# Shaping a minibinder for a poly(3-hydroxyalkanoate) depolymerase

How does a small protein satisfy a surface that is both polar and greasy? The site considered here, on poly(3-hydroxyalkanoate) depolymerase from *Corynebacterium matruchotii*, mixes strands whose backbones need hydrogen-bond partners with nonpolar side chains and scattered charges. A binder must make up for the hydrogen bonds to water that it displaces while fitting the shapes around them.

The target sequence, possibly a single domain: MMGGGFCRKKTRELGTNDVEYLTEFVHSFECTGRVFGAGFSNGGHMIYRLLHEAPGLFDAALVIAATQPTPENFLPAPPTTDRWRPTPLLLIHGESDPIAPIAGGTVRGGTQSAQATADYYRRLNGDAAPVRLVTLPNTGHVVPGPGCVTSEFLGPANESVDAAKLFSQFIDELPR

The starting minibinder, 64 residues long: MRKPILLVLGIPSPDRPEARAAYWVFLDTPEGISPPEDSLVPPTPEEEAEIERIVRSFLRAFRR

Modelled complex:
């Protein structure tokens, strides 16, 4: 997790160069329609960073198995919200995730719960864009869907819920 | 019409506890676009299989 123990060290080394790189990469396709972002685990933390540091880049976002760090673990600093652009956000989190515990934890530098993360983005979005949290029983640190496999340290797999399909459906439900 | 998705995957493993990211942009076409060549360390076979499974699911879900 970028805001937790291991992720904090990588985040300091990666800095804003990754944000600029990814923003320019997406813009290089010169898209004329909506643009979406989706991230899993450390990639989910990168999506959170892009939402804050590149406001307006995404018309909707999905984050799987990643929660916000506690305020004291943000690096280099808590994100500014002065330029926040309300963005529809789908969050998916396994209830048996041993790497990113759904209730948050103090291991690896401290993380917020999935619910607290959703509530944070609901406050930022207000009434302008939805934030939906989907919690999955008997599901570990995985991207759920067909062919989902796991290993012992990641917790249970889940093939009965398809994260990509949920995101597509979430997008289809948005006004426009 | 194009529906690009930036997909960022950090696949942790016991021998690579510092997860790395793979980037994909999906257009409203059946073909995906691989991540930029200069920004990623090559995945292990296990990581590649998982990345391909996930990428395939997004391609399928975002088809018209």
């Amino acid at each position: 997790m970028m805001g937790g123990g291991f992720c904090r060290k990588k985040t300091r080394e990666l800095g804003t160069n990754d944000v600029e790189y990814l923003t320019e990469f997406v813009h290089s396709f010169e898209c004329t329609g909506r643009v979406f972002g989706a991230g899993f685990s450390n990639g989910g933390h990168m999506i959170y960073r892009l939402l804050h540091e590149a406001p307006g880049l995404f018309d909707a976002a999905l984050v799987i198995a990643a929660t916000q760090p506690t305020p004291e673990n943000f690096l280099p600093a808590p994100p500014t919200t002065d330029r926040w652009r309300p963005t529809p956000l789908l969050l998916i989190h396994g209830e048996s995730d041993p790497i990113a515990p759904i209730a948050g934890g103090t291991v690896r530098g401290g993380t917020q719960s999935a619910q607290a993360t959703a509530d944070y983005y609901r406050r930022l979005n207000g009434d302008a864009a939805p934030v939906r949290l989907v919690t999955l029983p008997n599901t570990g640190h995985v991207v759920p869907g067909p062919g989902c496999v796991t290993s012992e340290f990641l917790g249970p797999a889940n093939e009965s819920v398809d994260a990509a399909k949920l995101f597509s459906q979430f997008i289809d439900e948005l006004p426009r | 019409m194009r529906k690009p998705i930036l997909l960022v995957l950090g696949i942790p493993s016991p021998d690579r506890p510092e997860a790395r990211a793979a980037y994909w942009v999906f257009l409203d076409t059946p073909e995906g676009i691989s991540p930029p060549e200069d920004s990623l360390v090559p995945p292990t076979p296990e990581e590649e299989a998982e990345i391909e499974r996930i990428v395939r699911s997004f391609l399928r879900a975002f088809r018209r």

The binder's first strand pairs with the backbone of target F36, A38 and F40, while a second strand and a helix add side-chain contacts. Every structure and binding effect here is a computed estimate awaiting experimental confirmation. Each design modifies the running best, initially the starting sequence, and is compared with it.

## Design 1: F58Q

F58, on the binder's helix, rests against target A38, L62 and A164. What happens when glutamine replaces it?

Result: F58Q is strongly disfavored by the calculation. No reliable bound arrangement emerges, probably because a flexible, polar amide is a poor substitute for a phenyl ring among nonpolar neighbours.

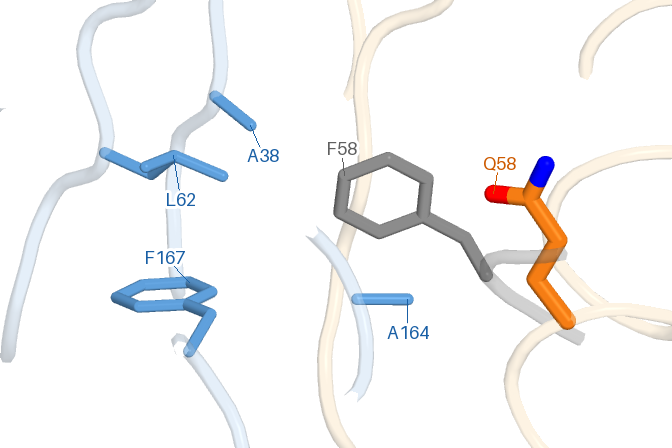
F58Q near target A38, L62, A164 and F167, with the old side chain gray, the new one orange and target residues blue. Only one of the repeated predictions is pictured each time, with dashes for its possible hydrogen bonds; the description keeps to bonds found in a majority of the models.

## Design 2: R20P/E37P

In the binder's loops, R20 grazes target K10 and E37 has no lasting contact. How do prolines fare at both positions?

Result: This is a better predicted binder and becomes the running best. P20 meets target N42 and hydrogen-bonds to it through the backbone, while P37 brushes target F6 and Y21. Proline restricts backbone motion and may steady these loops, though neither change can be credited alone.

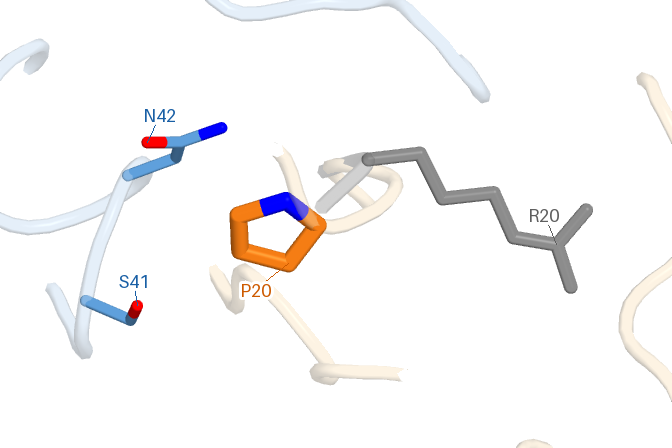
R20P beside target S41 and N42, with the old binder overlaid on the new pose.

## Design 3: A19Y/A21E

Binder A19, in a loop, just reaches target N42, and A21, on the second strand, sits against target R8. What do larger side chains do here?

Result: Predicted binding is essentially unchanged, so the pair is not kept. Y19 finds target R108, while E21 trades the R8 contact for glancing ones with target K9 and K10. Gain and loss may cancel.

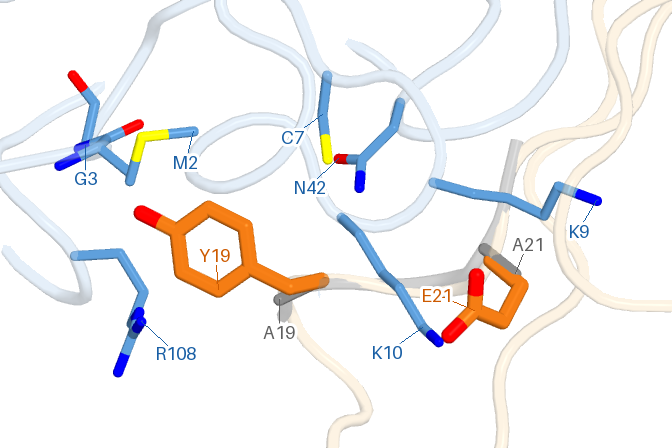
A19Y/A21E with target residues including K9, K10, N42 and R108.

## Design 4: W24L

On the binder's second strand, W24 spans target C7, Y21, L22 and F25. How does leucine compare?

Result: The calculation disfavors it. L24 retains only target L22, and the binder shifts position. Leucine is hydrophobic too, but apparently too small to cover the same patch.

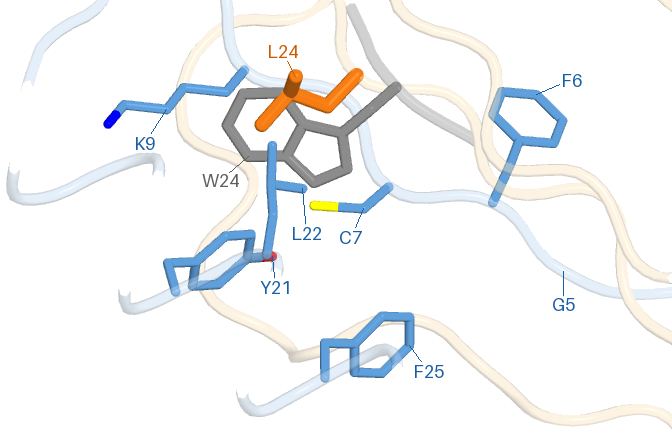
W24L among target C7, Y21, L22 and F25.

## Design 5: K3Y/V8S

Binder loop residue K3 touches target F36, hydrogen-bonds to S168 and forms a salt bridge with D172. On the first strand, V8 pairs with the backbone of target A38 and F40 and contacts G43 and M46. What follows from tyrosine and serine here?

Result: The calculation has no real preference, and the running best stands. Y3 lies against target G33, R34 and F36. S8 keeps the strand pairing, hydrogen-bonds to the backbone of target G43 and touches I47. Finding a partner for its hydroxyl may offset the cost of polarity.

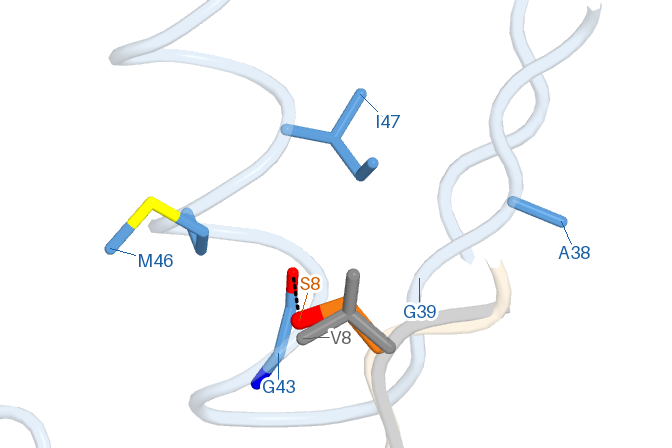
V8S near target A38, G43, M46 and I47.

## Design 6: W24N/D28M

Binder W24 covers target C7, Y21, L22 and F25, whereas loop residue D28 has no regular partner. How do asparagine and methionine perform in their places?

Result: The pair makes a poorer predicted binder. N24 only skims target C7, and M28 finds no stable contact. As with W24L, losing the broad ring is the likely cause.

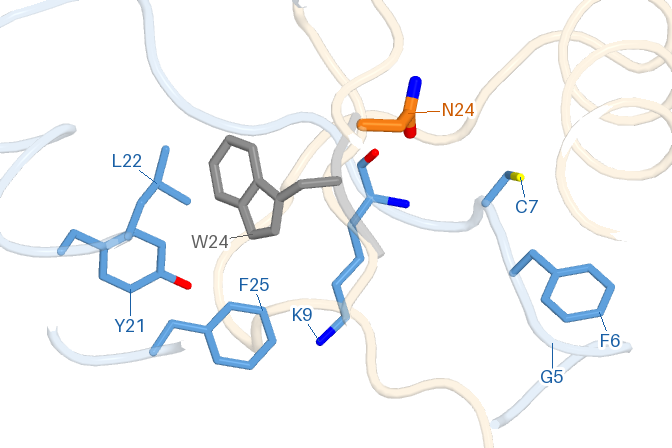
W24N with target C7, Y21, L22 and F25.

## Design 7: K3W/V8D

Binder K3 engages target F36, S168 and D172, and the V8 side chain meets target G43 and M46. What if they become tryptophan and aspartate?

Result: This design is disfavored by the calculation. W3 contacts target R34 and F36 but lacks lysine's polar bonds, while D8 keeps valine's contacts. Since K3Y/V8S gave up those bonds without a net penalty, burying aspartate's charge is a plausible culprit, although W3 may contribute.

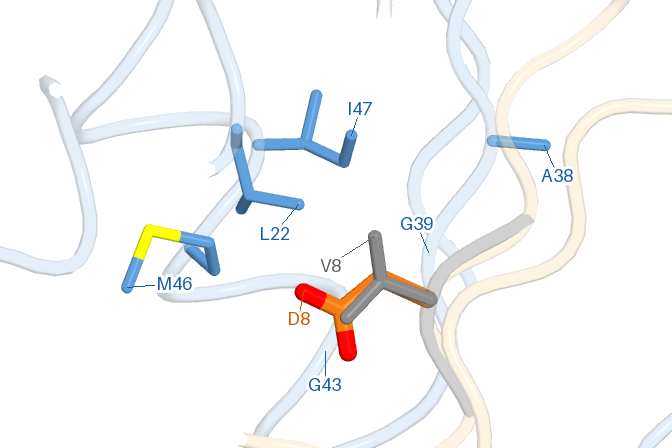
V8D amid target L22, G43, M46 and I47.

## Design 8: Y23E

Y23, on the binder's second strand, leans against target R8. How does glutamate do beside this positive residue?

Result: Y23E is a poorer predicted binder. The pose moves, and E23 leaves target R8 for faint contacts with K9, K10 and T11. Opposite charge alone seems unable to replace the ring's packing against arginine.

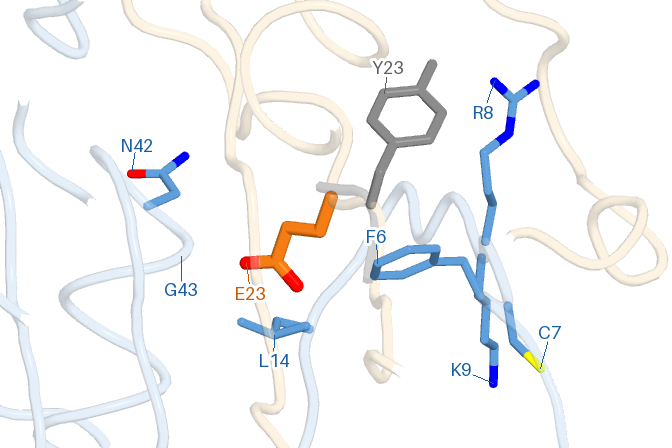
Y23E near target F6, C7, R8 and K9.

## Design 9: L9A/P37S

Binder L9, on the first strand, lightly touches target F40 and G43, as loop residue P37 does target F6 and Y21. What is the effect of alanine and serine?

Result: The calculation heavily disfavors the pair. A9 keeps its light contacts, S37 has no steady ones, and the binder shifts, separating its L6 from target F25 and V26. Such marginal side-chain contacts hardly explain the loss; the old residues may support the binder's own shape.

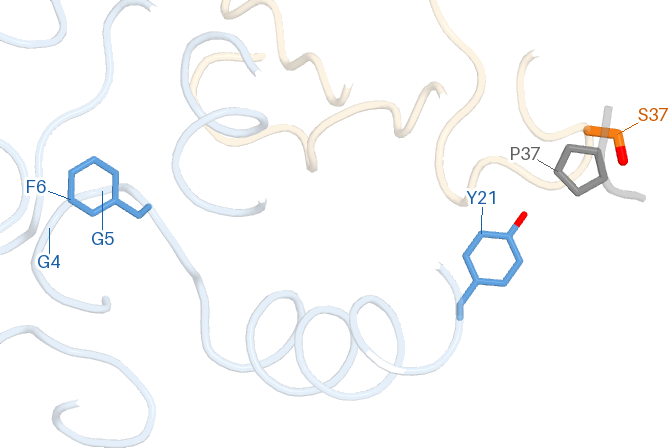
P37S with target G4, G5, F6 and Y21.

## Design 10: V8W/L40M

Binder V8 faces target G43 and M46, and loop residue L40 grazes target C7. How does the site respond to tryptophan and methionine?

Result: The outcome is a poorer predicted binder. W8 keeps valine's contacts and adds target L22, while M40 still grazes target C7. The pose shifts and first-strand neighbours I5 and L6 lose contacts, suggesting that tryptophan fits awkwardly, though its effect is not isolated.

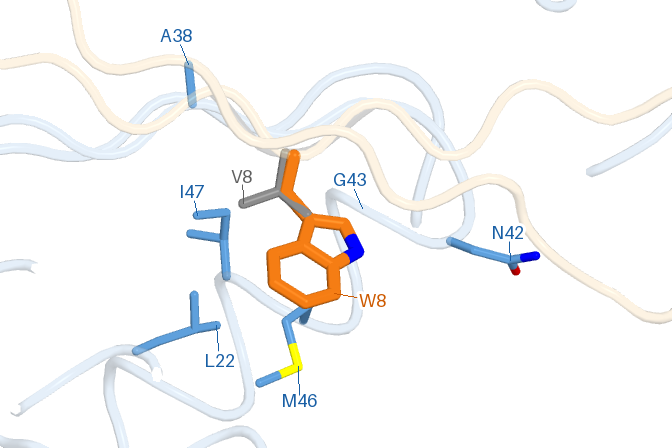
V8W among target L22, G43, M46 and I47.

## Design 11: L7A/E50L

L7, on the binder's first strand, brushes target A38, and E50, on its helix, just reaches target V149. What comes of alanine and leucine here?

Result: This is a far poorer predicted binder, with no dependable pose. The old contacts do not explain why. Either change might disturb the binder's fold.

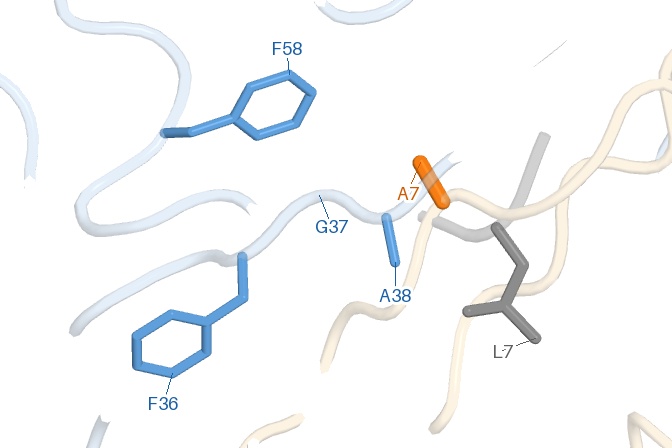
L7A near target F36, G37, A38 and F58, with the variant overlaid on the earlier pose.

## Design 12: S13A/F58Y

Binder loop residue S13 skims target F153, while binder F58 sits against target A38, L62 and A164. What happens when the first loses a hydroxyl and the second gains one?

Result: The design is sharply disfavored by the calculation. A13 has no persistent contact, and Y58 keeps the same neighbours. A hydroxyl may be costly in that nonpolar patch, consistent with F58Q, but S13A could share the blame.

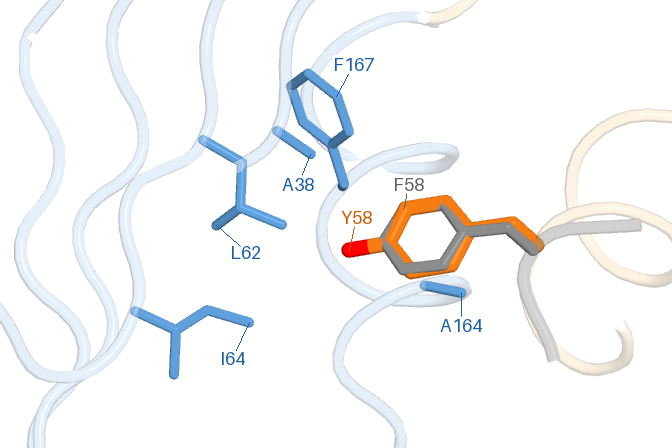
F58Y beside target A38, L62, I64, A164 and F167.

## Design 13: V8F

Binder V8 pairs with target A38 and F40 and points toward G43 and M46. How does phenylalanine fare?

Result: V8F is favored by the calculation and becomes the running best. F8 preserves those interactions and adds target L22, I47 and L50, although binder K3 loses its salt bridge. The ring appears to fill a hydrophobic pocket that valine and serine leave partly empty and that suits charged aspartate or bulkier tryptophan less well.

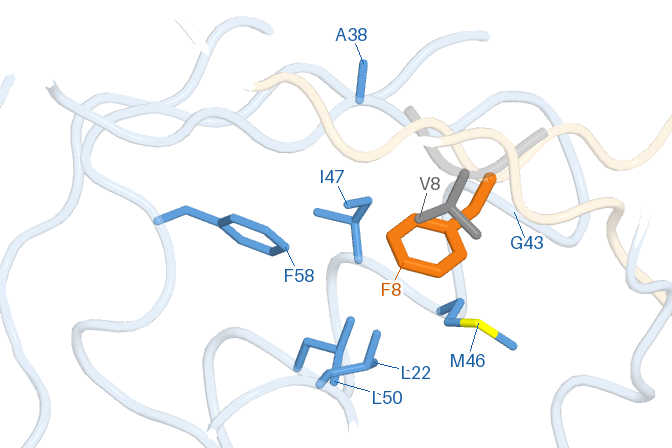
V8F among target L22, G43, M46, I47 and L50.

## Design 14: P4R/A22K

Binder loop residue P4 contacts target F29 and V35 and shares a backbone hydrogen bond with F36. On the second strand, A22 pairs with the backbone of target K9. What do two positive side chains bring?

Result: They yield a poorer predicted binder. R4 gains a backbone bond to target R34 but loses V35. K22 loses the target K9 pairing and only brushes T11 and N42. Weakened strand pairing along a positively charged stretch of target may be responsible.

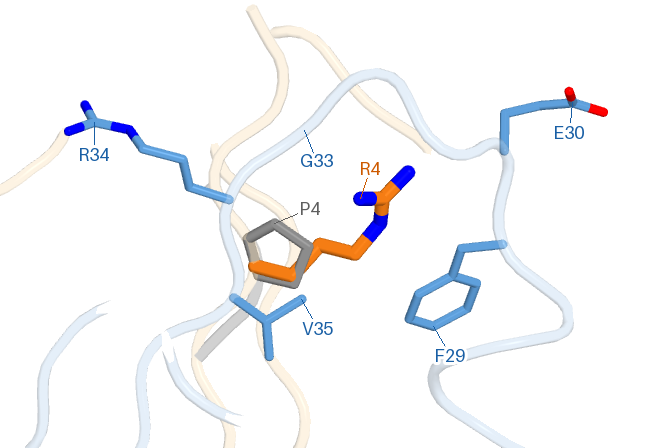
P4R with target F29, E30, R34 and V35.

## Design 15: P20A/I33L

In the binder's loops, P20 now lightly touches target K10, T11 and N42, and I33 rests on target G5. How do alanine and leucine compare?

Result: The design is a comparable predicted binder and is not carried forward. The A20 backbone hydrogen-bonds to target N42, and L33 moves onto target F25 and F29. These loops seem able to exchange one set of contacts for another.

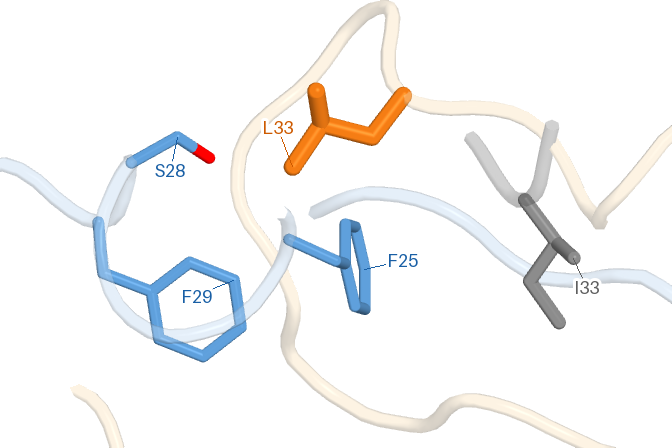
I33L near target F25, S28 and F29, with the old binder overlaid on the new pose.

## Design 16: L7M/Y23K

On the binder's strands, L7 grazes target A38 and Y23 lies against target R8. What happens with methionine and lysine?

Result: The calculation strongly disfavors this design. M7 still grazes target A38, but K23 has no stable contact and the binder shifts. Losing the ring and placing a positive charge near target R8, K9 and K10 probably both hurt, and L7M may add to the cost.

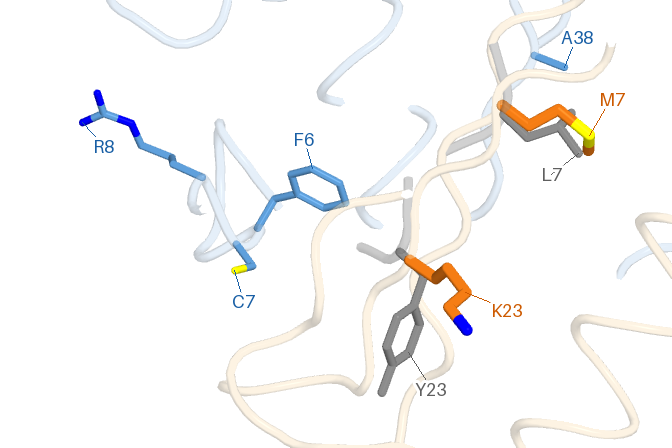
L7M/Y23K with target F6, C7, R8 and A38.

## The final design

The overall best is design 13, V8F/R20P/E37P relative to the start. It is a better predicted binder than the starting sequence, with a confidently modelled interface.

Its sequence: MRKPILLFLGIPSPDRPEAPAAYWVFLDTPEGISPPPDSLVPPTPEEEAEIERIVRSFLRAFRR

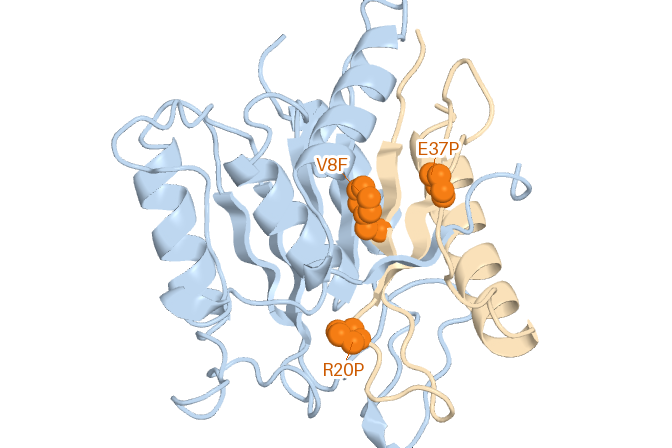
The final complex, with the target pale blue, the binder pale orange and the changed side chains as orange spheres.

## What this target wants

The predictions favor a binder that pairs backbones and fits nonpolar side chains around them. Binder positions 4, 6, 8 and 10 hydrogen-bond along target F36, A38 and F40, while positions 22 and 24 pair with target K9 and C7.

Aromatic residues appear to carry much of the packing. The calculations prefer phenylalanine at binder position 8, reaching target L22, I47 and L50, and at position 58, against target A38, L62 and A164. They also favor a broad tryptophan at 24, over target Y21 and L22, and tyrosine at 23, beside target R8. Prolines at binder positions 20 and 37 are favored as a pair, though P20A is tolerated alongside I33L.

The predictions argue against polar groups at binder position 58, smaller residues at 24 and either charge at 23. On the less direct evidence of paired changes, they also discourage aspartate or tryptophan at 8 and positive charges at 4 and 22 together. Binder L7 and L9 deserve caution too: they scarcely touch the target, yet every design that changes one, always with a second change, is a far poorer predicted binder.